A tryptophan on a helix of the target, a TonB family protein from Sphingomonas, marked the place where a 71-residue minibinder turned away from pairing with one of the target's strands. Elsewhere, the binder's first and third helices lay against a long target loop and a second strand. All structures and effects described here were predicted by computation, and none was checked at the bench.

Target sequence: MPVALLALLSLPVPPPPSEGQRTDVVAFKATDVSCADGPVAAGAILTPFSAISTRYAAAGGMTAPTHRLTFVIDAQGHARTIRREPAPSAGWFVDTSDLAPALAASQFPVGAPRTGCSVRFTVSTEPLEAAAMPVLYELASRPETIGYPAALFERVRPMGSNCPRQPGQYRRLNMPPFETLPRSPGGPAWVFLAFDVDTAGKPGNVRVLGTSGNAALDRAGREALLANRYAPGGGYRGCTYHFFLNGGADHPAPDLGPDSPADTGDQPGCVIDPRSIRSLLDGSAYPRPAWRRRIEGVAVIAYDTAPWGAVGNPKILTSEPDDSFGNTARNILSNAQTTPSDTGRRGCVQRVRFKLPADGVVR

Starting binder, the initial reference: TIVIRAFDSKTFKKLLKFIHKNQDKLTKEQIRELLKYIMRKFPDITIDFPLPDDDDDDVFYILKLLQQLIN

The predicted pose of the binder on its target:
């Protein structure tokens, strides 16, 4: 049988992979930006981070979802009261956690406050294997890439690389002096580097494959990488490394207005035992997407207490600039313990503020 | 009012600084044990991190992840 005929007979439509996973690179674009008093330039909105989407369904004509956010613009040109409209997620596992923080960090023209504002983020997708390299470098340069597909790291791997894929090749790891680096006004910064390792384990031939454009980070990242040490051996070509810097201007939470309910958290029956929430206050509860953009927040939570001190029926009264702070505060209080009382109490109110580190200016 | 700060533990920073300063003097096993200690002490901030295996060489990958937490 001729080889061409065997190839045709051996090309049945293969079944989908048994895990069923399909991986797309997802980009978000702000469109249809308007307030009650007229349109708003979409270019004022910072670009949200690209995401990786996984799907377990077969390929098909599924329409890319859109995400609508409502907000107001305050007198300083900042988006506030950011709320997400519910959207179907049918088979789409997309990280959209940066949509509201990108909006909150955006700068609109200073002036009279504007109300009734909305934005629609449209989604464009591309298979991971076909996505543009600059986008893949950005994705590979996130501060945490645990759970990202191995295929991403294969795509960003330099052609002809013999670099070991396992991190255990390091002998000394250095980092940039992040606390001294200037922050990028448009948001977080990143750099994706390639390098070679000589037979003594010394890095060299450092080159930028992708960058967000923060020249100080690019330089400091190169210097830190050159100071690393690797296992001696036959030498390696086409190794990769990245750095990520949280960024943007500091975005303080708005003041609570005069209509805000008074904090009753110091009243009998409402007092949260700080020992019951100390482990949640170690900073792990701070919404990471907001942290990456240096966004502070505030929440006001109503709750009831049982006589034995359990917190019940926590409700978000206020969450600024977006829902993440109220959701976090409600979850913290749901696991809290109050001082026991004879009857418990209804209608407690706790204010919760989310602050950048006390010496965040130290970088 | 309850104040929640972004992660800024002095103990965490001191432990990372100690590891960084002494990388040439510590064995990989000693670094692994220090990383296990940090992850047990700060379980919520490290919940998504891989665990250091007894024989695995990804100790420095975890160290890199920890250093990014104080960015």
């Amino acid at each position: 049988m001729p080889v061409a005929l065997l190839a045709l007979l051996s090309l049945p439509v293969p079944p989908p992979p048994s895990e069923g996973q399909r991986t797309d690179v997802v980009a978000f674009k702000a469109t249809d930006v308007s307030c009650a008093d007229g349109p708003v330039a979409a270019g004022a909105i910072l670009t949200p981070f690209s995401a990786i989407s996984t799907r377990y369904a077969a390929a098909g004509g599924m329409t890319a979802p859109t995400h609508r956010l409502t907000f107001v613009i305050d007198a300083q040109g900042h988006a506030r009261t950011i709320r997400r409209e519910p959207a179907p997620s049918a088979g789409w596992f997309v990280d959209t956690s940066d949509l509201a923080p990108a909006l909150a960090a955006s700068q609109f023209p200073v002036g009279a406050p504007r109300t009734g504002c909305s934005v629609r983020f449209t989604v464009s997708t591309e298979p991971l294997e076909a996505a543009a390299m600059p986008v893949l470098y950005e994705l590979a340069s996130r501060p945490e890439t645990i759970g990202y597909p191995a295929a991403l790291f294969e795509r960003v791997r330099p052609m002809g690389s013999n670099c070991p894929r396992q991190p255990g090749q390091y002998r000394r790891l250095n980092m940039p002096p992040f606390e001294t680096l200037p922050r990028s006004p448009g948001g977080p910064a990143w750099v994706f580097l390639a390098f070679d390792v000589d037979t003594a384990g010394k890095p060299g031939n450092v080159r930028v494959l992708g960058t967000s454009g923060n020249a100080a980070l690019d330089r400091a990242g190169r210097e830190a990488l050159l100071a690393n040490r690797y296992a001696p051996g036959g030498g390696y070509r086409g190794c990769t490394y990245h750095f990520f810097l949280n960024g943007g201007a500091d975005h303080p939470a708005p003041d609570l207005g005069p209509d805000s309910p008074a904090d009753t958290g110091d009243q009998p029956g409402c007092v949260i035992d700080p020992r019951s929430i100390r482990s949640l206050l170690d900073g792990s509860a701070y919404p990471r997407p907001a942290w990456r953009r240096r966004i502070e927040g505030v929440a006001v939570i109503a709750y009831d207490t049982a006589p034995w001190g359990a917190v019940g029926n926590p409700k978000i009264l206020t969450s600024e600039p977006d829902d993440s702070f109220g959701n976090t505060a409600r979850n913290i209080l749901s696991n809290a313990q109050t001082t026991p009382s004879d009857t418990g109490r209804r209608g407690c109110v706790q204010r919760v503020r989310f602050k950048l580190p006390a010496d965040g200016v130290v970088r | 009012t309850i104040v929640i700060r972004a992660f800024d533990s002095k103990t965490f920073k001191k432990l990372l600084k100690f590891i960084h300063k002494n990388q040439d003097k510590l064995t990989k096993e000693q670094i692994r044990e220090l990383l296990k200690y940090i992850m047990r002490k700060f379980p919520d901030i490290t919940i998504d991190f891989p665990l250091p295996d007894d024989d695995d060489d990804d100790v420095f990958y975890i160290l890199k992840l920890l250093q990014q937490l104080i960015n």

The first mutant was D24S/F49M. Binder D24 had formed a salt bridge with target R172, while F49 had only grazed target I146. The modelled interaction got weaker, and the reference stood. No reliable pose emerged, so the loss of the charge pair was a plausible cause but could not be separated from the change at position 49.

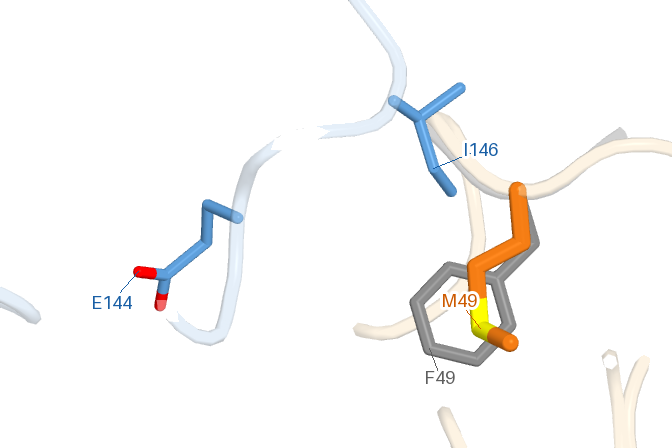
F49M near target E144 and I146, with the old side chain gray, the new one orange and target residues blue. In every panel, a dashed line is a polar contact in that particular model; the description keeps to bonds found in a majority of the models.

Q68N shortened a side chain in the binder's third helix that had made only glancing contact with target P143, F178, F244 and R292. The predicted interaction strengthened, making this mutant the reference. The asparagine rested against target P143, F243 and F244 and hydrogen-bonded to the backbone of H242 and F244. The shorter amide probably sat at a better distance from that strand. Farther off, binder K17 gained a salt bridge with target E179.

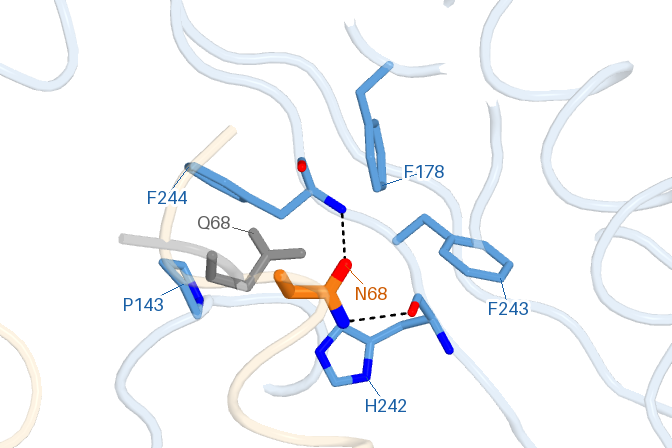
Q68N among target P143, F178, H242, F243 and F244.

T1Y/A6F altered both ends of the binder's first strand. T1 had hydrogen-bonded to target D263 and touched R351 and R353; A6 had lain against target Y286 and L356 while pairing with the backbone of K355. The modelled interaction became far weaker, and both mutations were dropped. The binder could not be placed with confidence. Crowding by a ring at position 6 was one possible reason, and loss of the threonine's hydrogen bonding another.

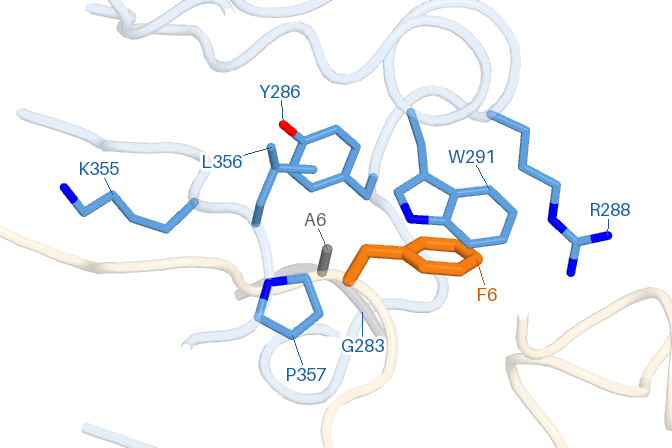
A6F with target Y286, W291, K355, L356 and P357.

K14L replaced a first-helix lysine that had no persistent contact with the target. The computed interaction came out stronger, and the mutation joined the reference. The leucine found no steady partner either, and the contacts did not explain the gain.

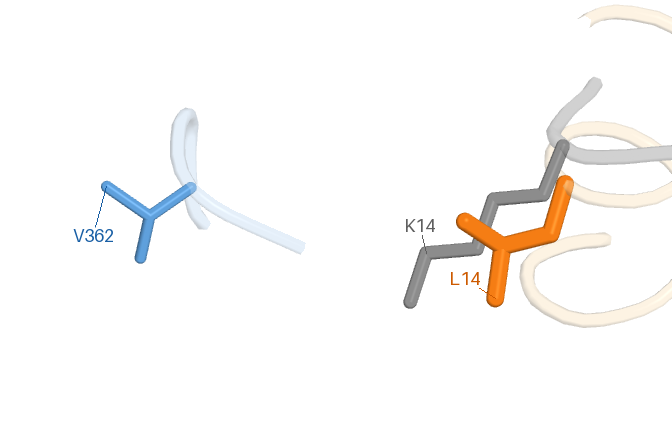
K14L and target V362.

In F7P/N71Y, two binder loop positions changed. F7 had merely brushed target D282, G283 and P357. The terminal N71 had touched target F178 and L245 and hydrogen-bonded to R183, F244 and N246. Together the mutations strengthened the modelled interaction and were carried forward. Proline settled against target G283, Y286 and W291, while tyrosine covered target M175, F178 and E179 and kept the main-chain bonds to R183 and N246. Both rings met aromatic surfaces, so improved packing at either site could have been responsible.

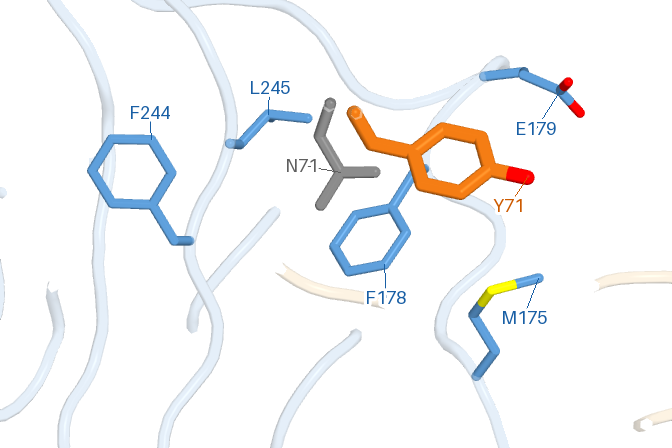
N71Y beside target M175, F178, E179, F244 and L245.

K13R exchanged a first-helix lysine that had scarcely reached target E179. The predicted interaction was essentially unchanged, and the reference kept its lysine. Arginine did form a salt bridge with E179, but the pairing may only have repaid the cost of removing water from the charges.

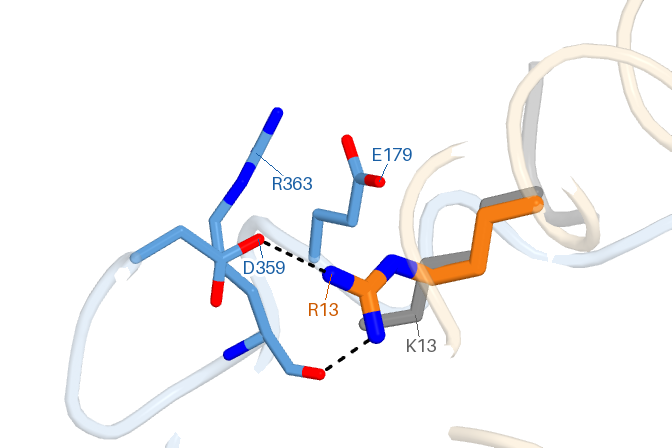
K13R with target E179, D359 and R363.

The next mutant was V3T/R5Y/H20L/D48G. In the binder's strand, V3 had leaned on target K355, and R5 had made only marginal contacts nearby. H20 in the first helix had touched target N174 and M175, and loop residue D48 had skimmed target I146. A stronger modelled interaction made this the reference. Y5 lay against target K355 and P357, and L20 against target L173 and M175, whereas T3 and G48 behaved much like their predecessors. The new nonpolar packing seemed the likeliest explanation, although no mutation was tested alone.

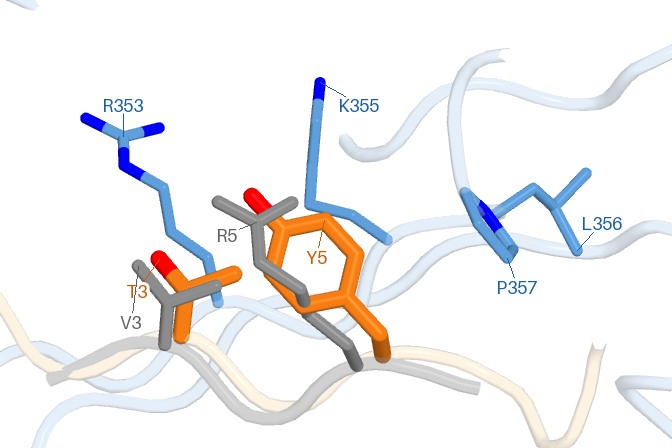
R5Y and V3T along target R353, K355, L356 and P357.

F49V trimmed a binder loop residue that by then rested on target I146. It made little difference to the computed interaction and was not adopted. Valine held no steady contact, which suggested that this peripheral patch contributed little.

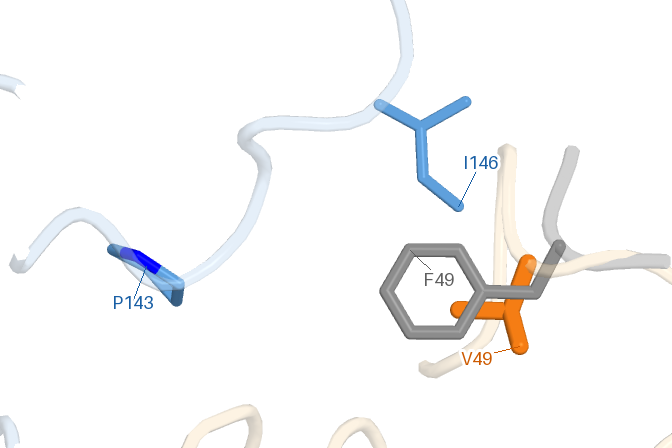
F49V near target P143 and I146.

L20F/P50E/D57S/Y71N followed. Binder L20 had contacted target L173 and M175, and Y71 had covered target M175, F178 and E179. P50 had hardly reached target I146, and D57 had only brushed target P167 and G168. The modelled interaction weakened, leaving the reference in place. F20 retained the leucine's partners and added target N174, while E50 and S57 had no lasting contacts. N71 recovered its earlier arrangement but gave up target M175 and E179. Losing the tyrosine ring may have mattered, though its share could not be isolated.

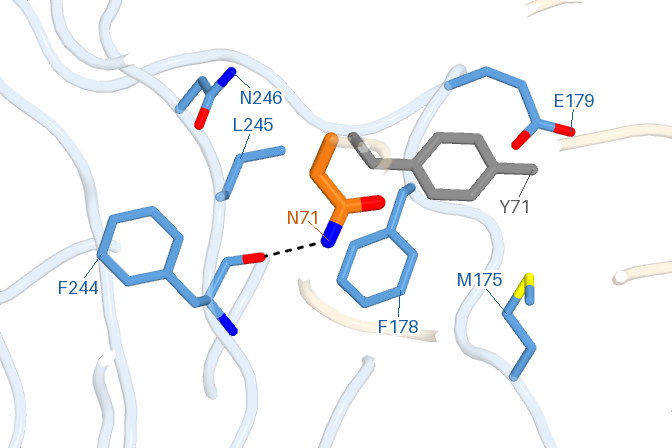
Y71N among target M175, F178, E179, F244, L245 and N246.

F60L changed a third-helix residue lying against target Y170, R171 and L173. The predicted interaction held about level, so the reference retained phenylalanine. Leucine reached the same partners, although binder K64 lost its hold on target Y170. An aliphatic side chain apparently served about as well as a ring here.

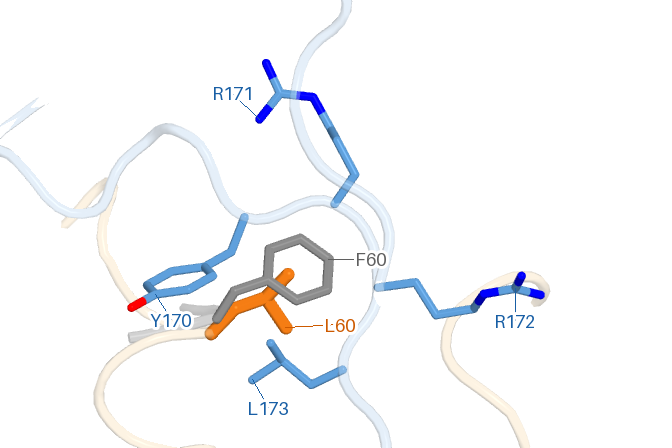
F60L against target Y170, R171, R172 and L173.

Y5K/S9N/D44R/L63Q spanned much of the interface. Binder Y5 had touched target K355 and P357, S9 target R363, and L63 target L173. Loop residue D44 had sat against target G283 and S284, hydrogen-bonding to G283 and R288 and forming a salt bridge with R363. The modelled interaction was far weaker, and the mutant was set aside. In a shifted pose, K5 and N9 made only faint contacts, R44 paired with target D282, and Q63 hydrogen-bonded to target N174 and Y241. These polar contacts presumably failed to make up for the lost packing and the aspartate's network.

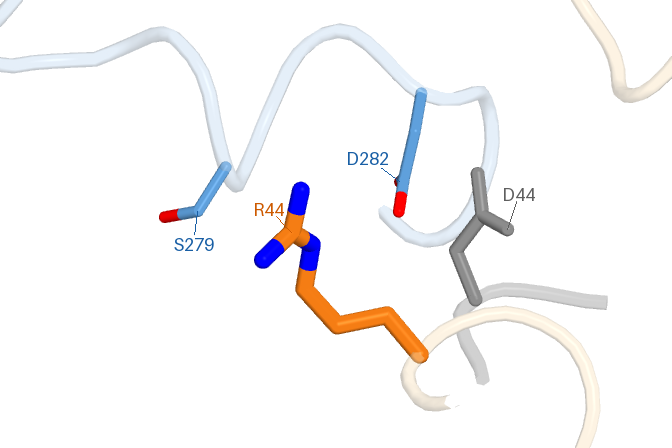
D44R near target S279 and D282, with the old binder superimposed on the new pose.

L14K/F60L restored lysine at a binder position with no steady target contact and again replaced the phenylalanine on target Y170, R171 and L173. No appreciable change in the computed interaction resulted, and the reference remained. K14 stayed unengaged, and L60 kept the ring's partners. Since F60L alone had also been neutral, the earlier benefit of L14 appeared fragile or dependent on context.

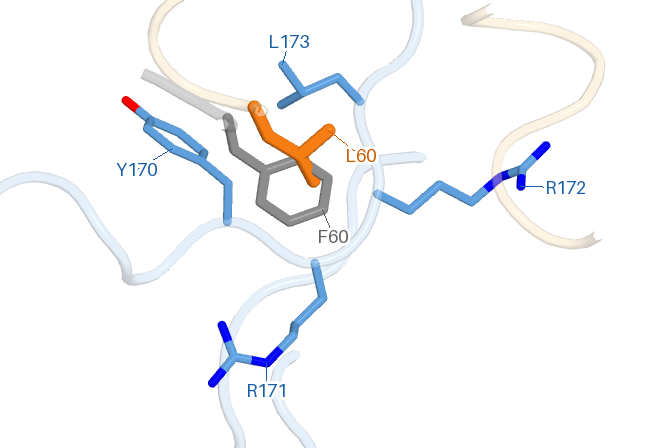
F60L with target Y170, R171, R172 and L173.

In A6I/F49A/L69F/Y71Q, the binder's alanine had fitted against target Y286, W291 and L356, and F49 against target I146. L69 had touched target P143 with its backbone bonded to R292, and Y71 had covered target M175, F178 and E179. The predicted interaction weakened sharply, and none of the mutations was kept. I6 and F69 added contacts with target P357 and E144, respectively, A49 nearly lost I146, and Q71 traded target M175 and E179 for L245. Binder P7 and D8 also slipped off target Y286 and P357. That hinted at crowding around position 6, although removal of the tyrosine was another candidate.

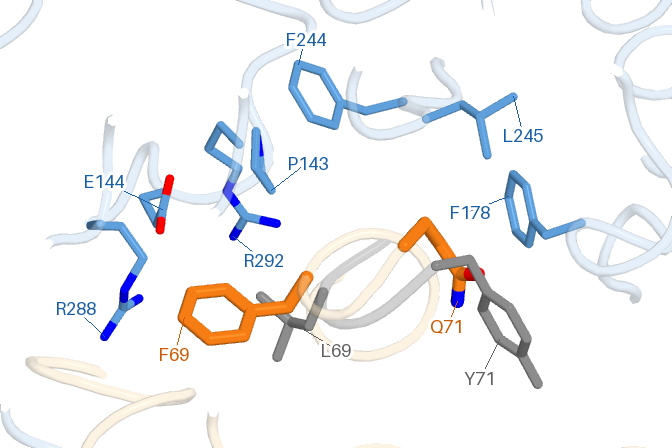
Y71Q and L69F with target P143, E144, F178, F244, L245, R288 and R292.

D44R/L69A reversed the charge of the binder aspartate that had linked target G283 and R363, and shortened the leucine on target P143. The result was a much weaker modelled interaction, and the reference was retained. R44 still touched target S284 and kept its backbone bond to R288, but the G283 hydrogen bond and R363 salt bridge were gone. A69 kept only its backbone bond to target R292. A positive charge probably suited this arginine-flanked site poorly, though the lost leucine packing could also have contributed.

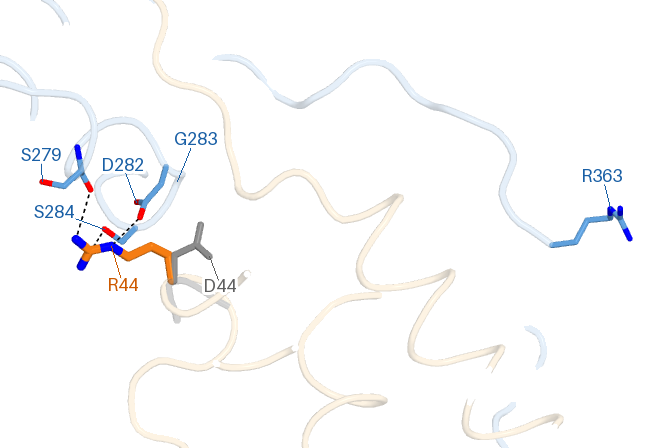
D44R among target S279, D282, G283, S284 and R363.

The best design overall was therefore V3T/R5Y/F7P/K14L/H20L/D48G/Q68N/N71Y. Its interface was modelled with confidence, and its predicted interaction was far stronger than that of the starting binder.

Final sequence: TITIYAPDSKTFKLLLKFILKNQDKLTKEQIRELLKYIMRKFPDITIGFPLPDDDDDDVFYILKLLQNLIY

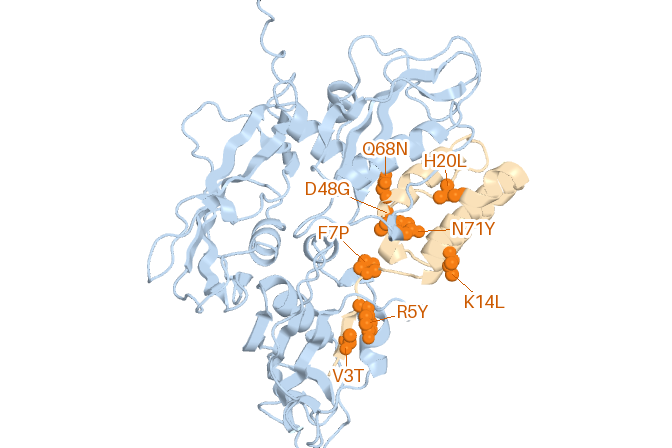
The final complex, with the target pale blue, the binder pale orange and side chains that differ from the start as orange spheres.

The predictions favored a binder whose first strand paired with the backbone of target R351, R353 and K355, with nonpolar I2 and I4 facing target L281 and V352. Beyond these, the best design placed an aromatic Y5 on target K355 and P357, then a small A6 and a compact P7 beside target Y286 and W291. An acidic D44 connected target G283 and R363. Along the helices, nonpolar binder residues at 20, 60 and 63 gathered around target L173, and D24 paired with target R172. The short amide of N68, bonded to the backbone of target H242 and F244, was the best-isolated interface preference, while the case for an aromatic Y71 on target M175 and F178 rested on combined mutations.

With the same caution about combinations, the predictions argued against bulk at binder position 6, arginine at 44, removal of the acid at 24, and replacement of the packing residues at 5, 63, 69 and 71 with those tried. Positions 13, 49 and 60 tolerated their single substitutions, and an added salt bridge did not by itself ensure a stronger predicted interaction.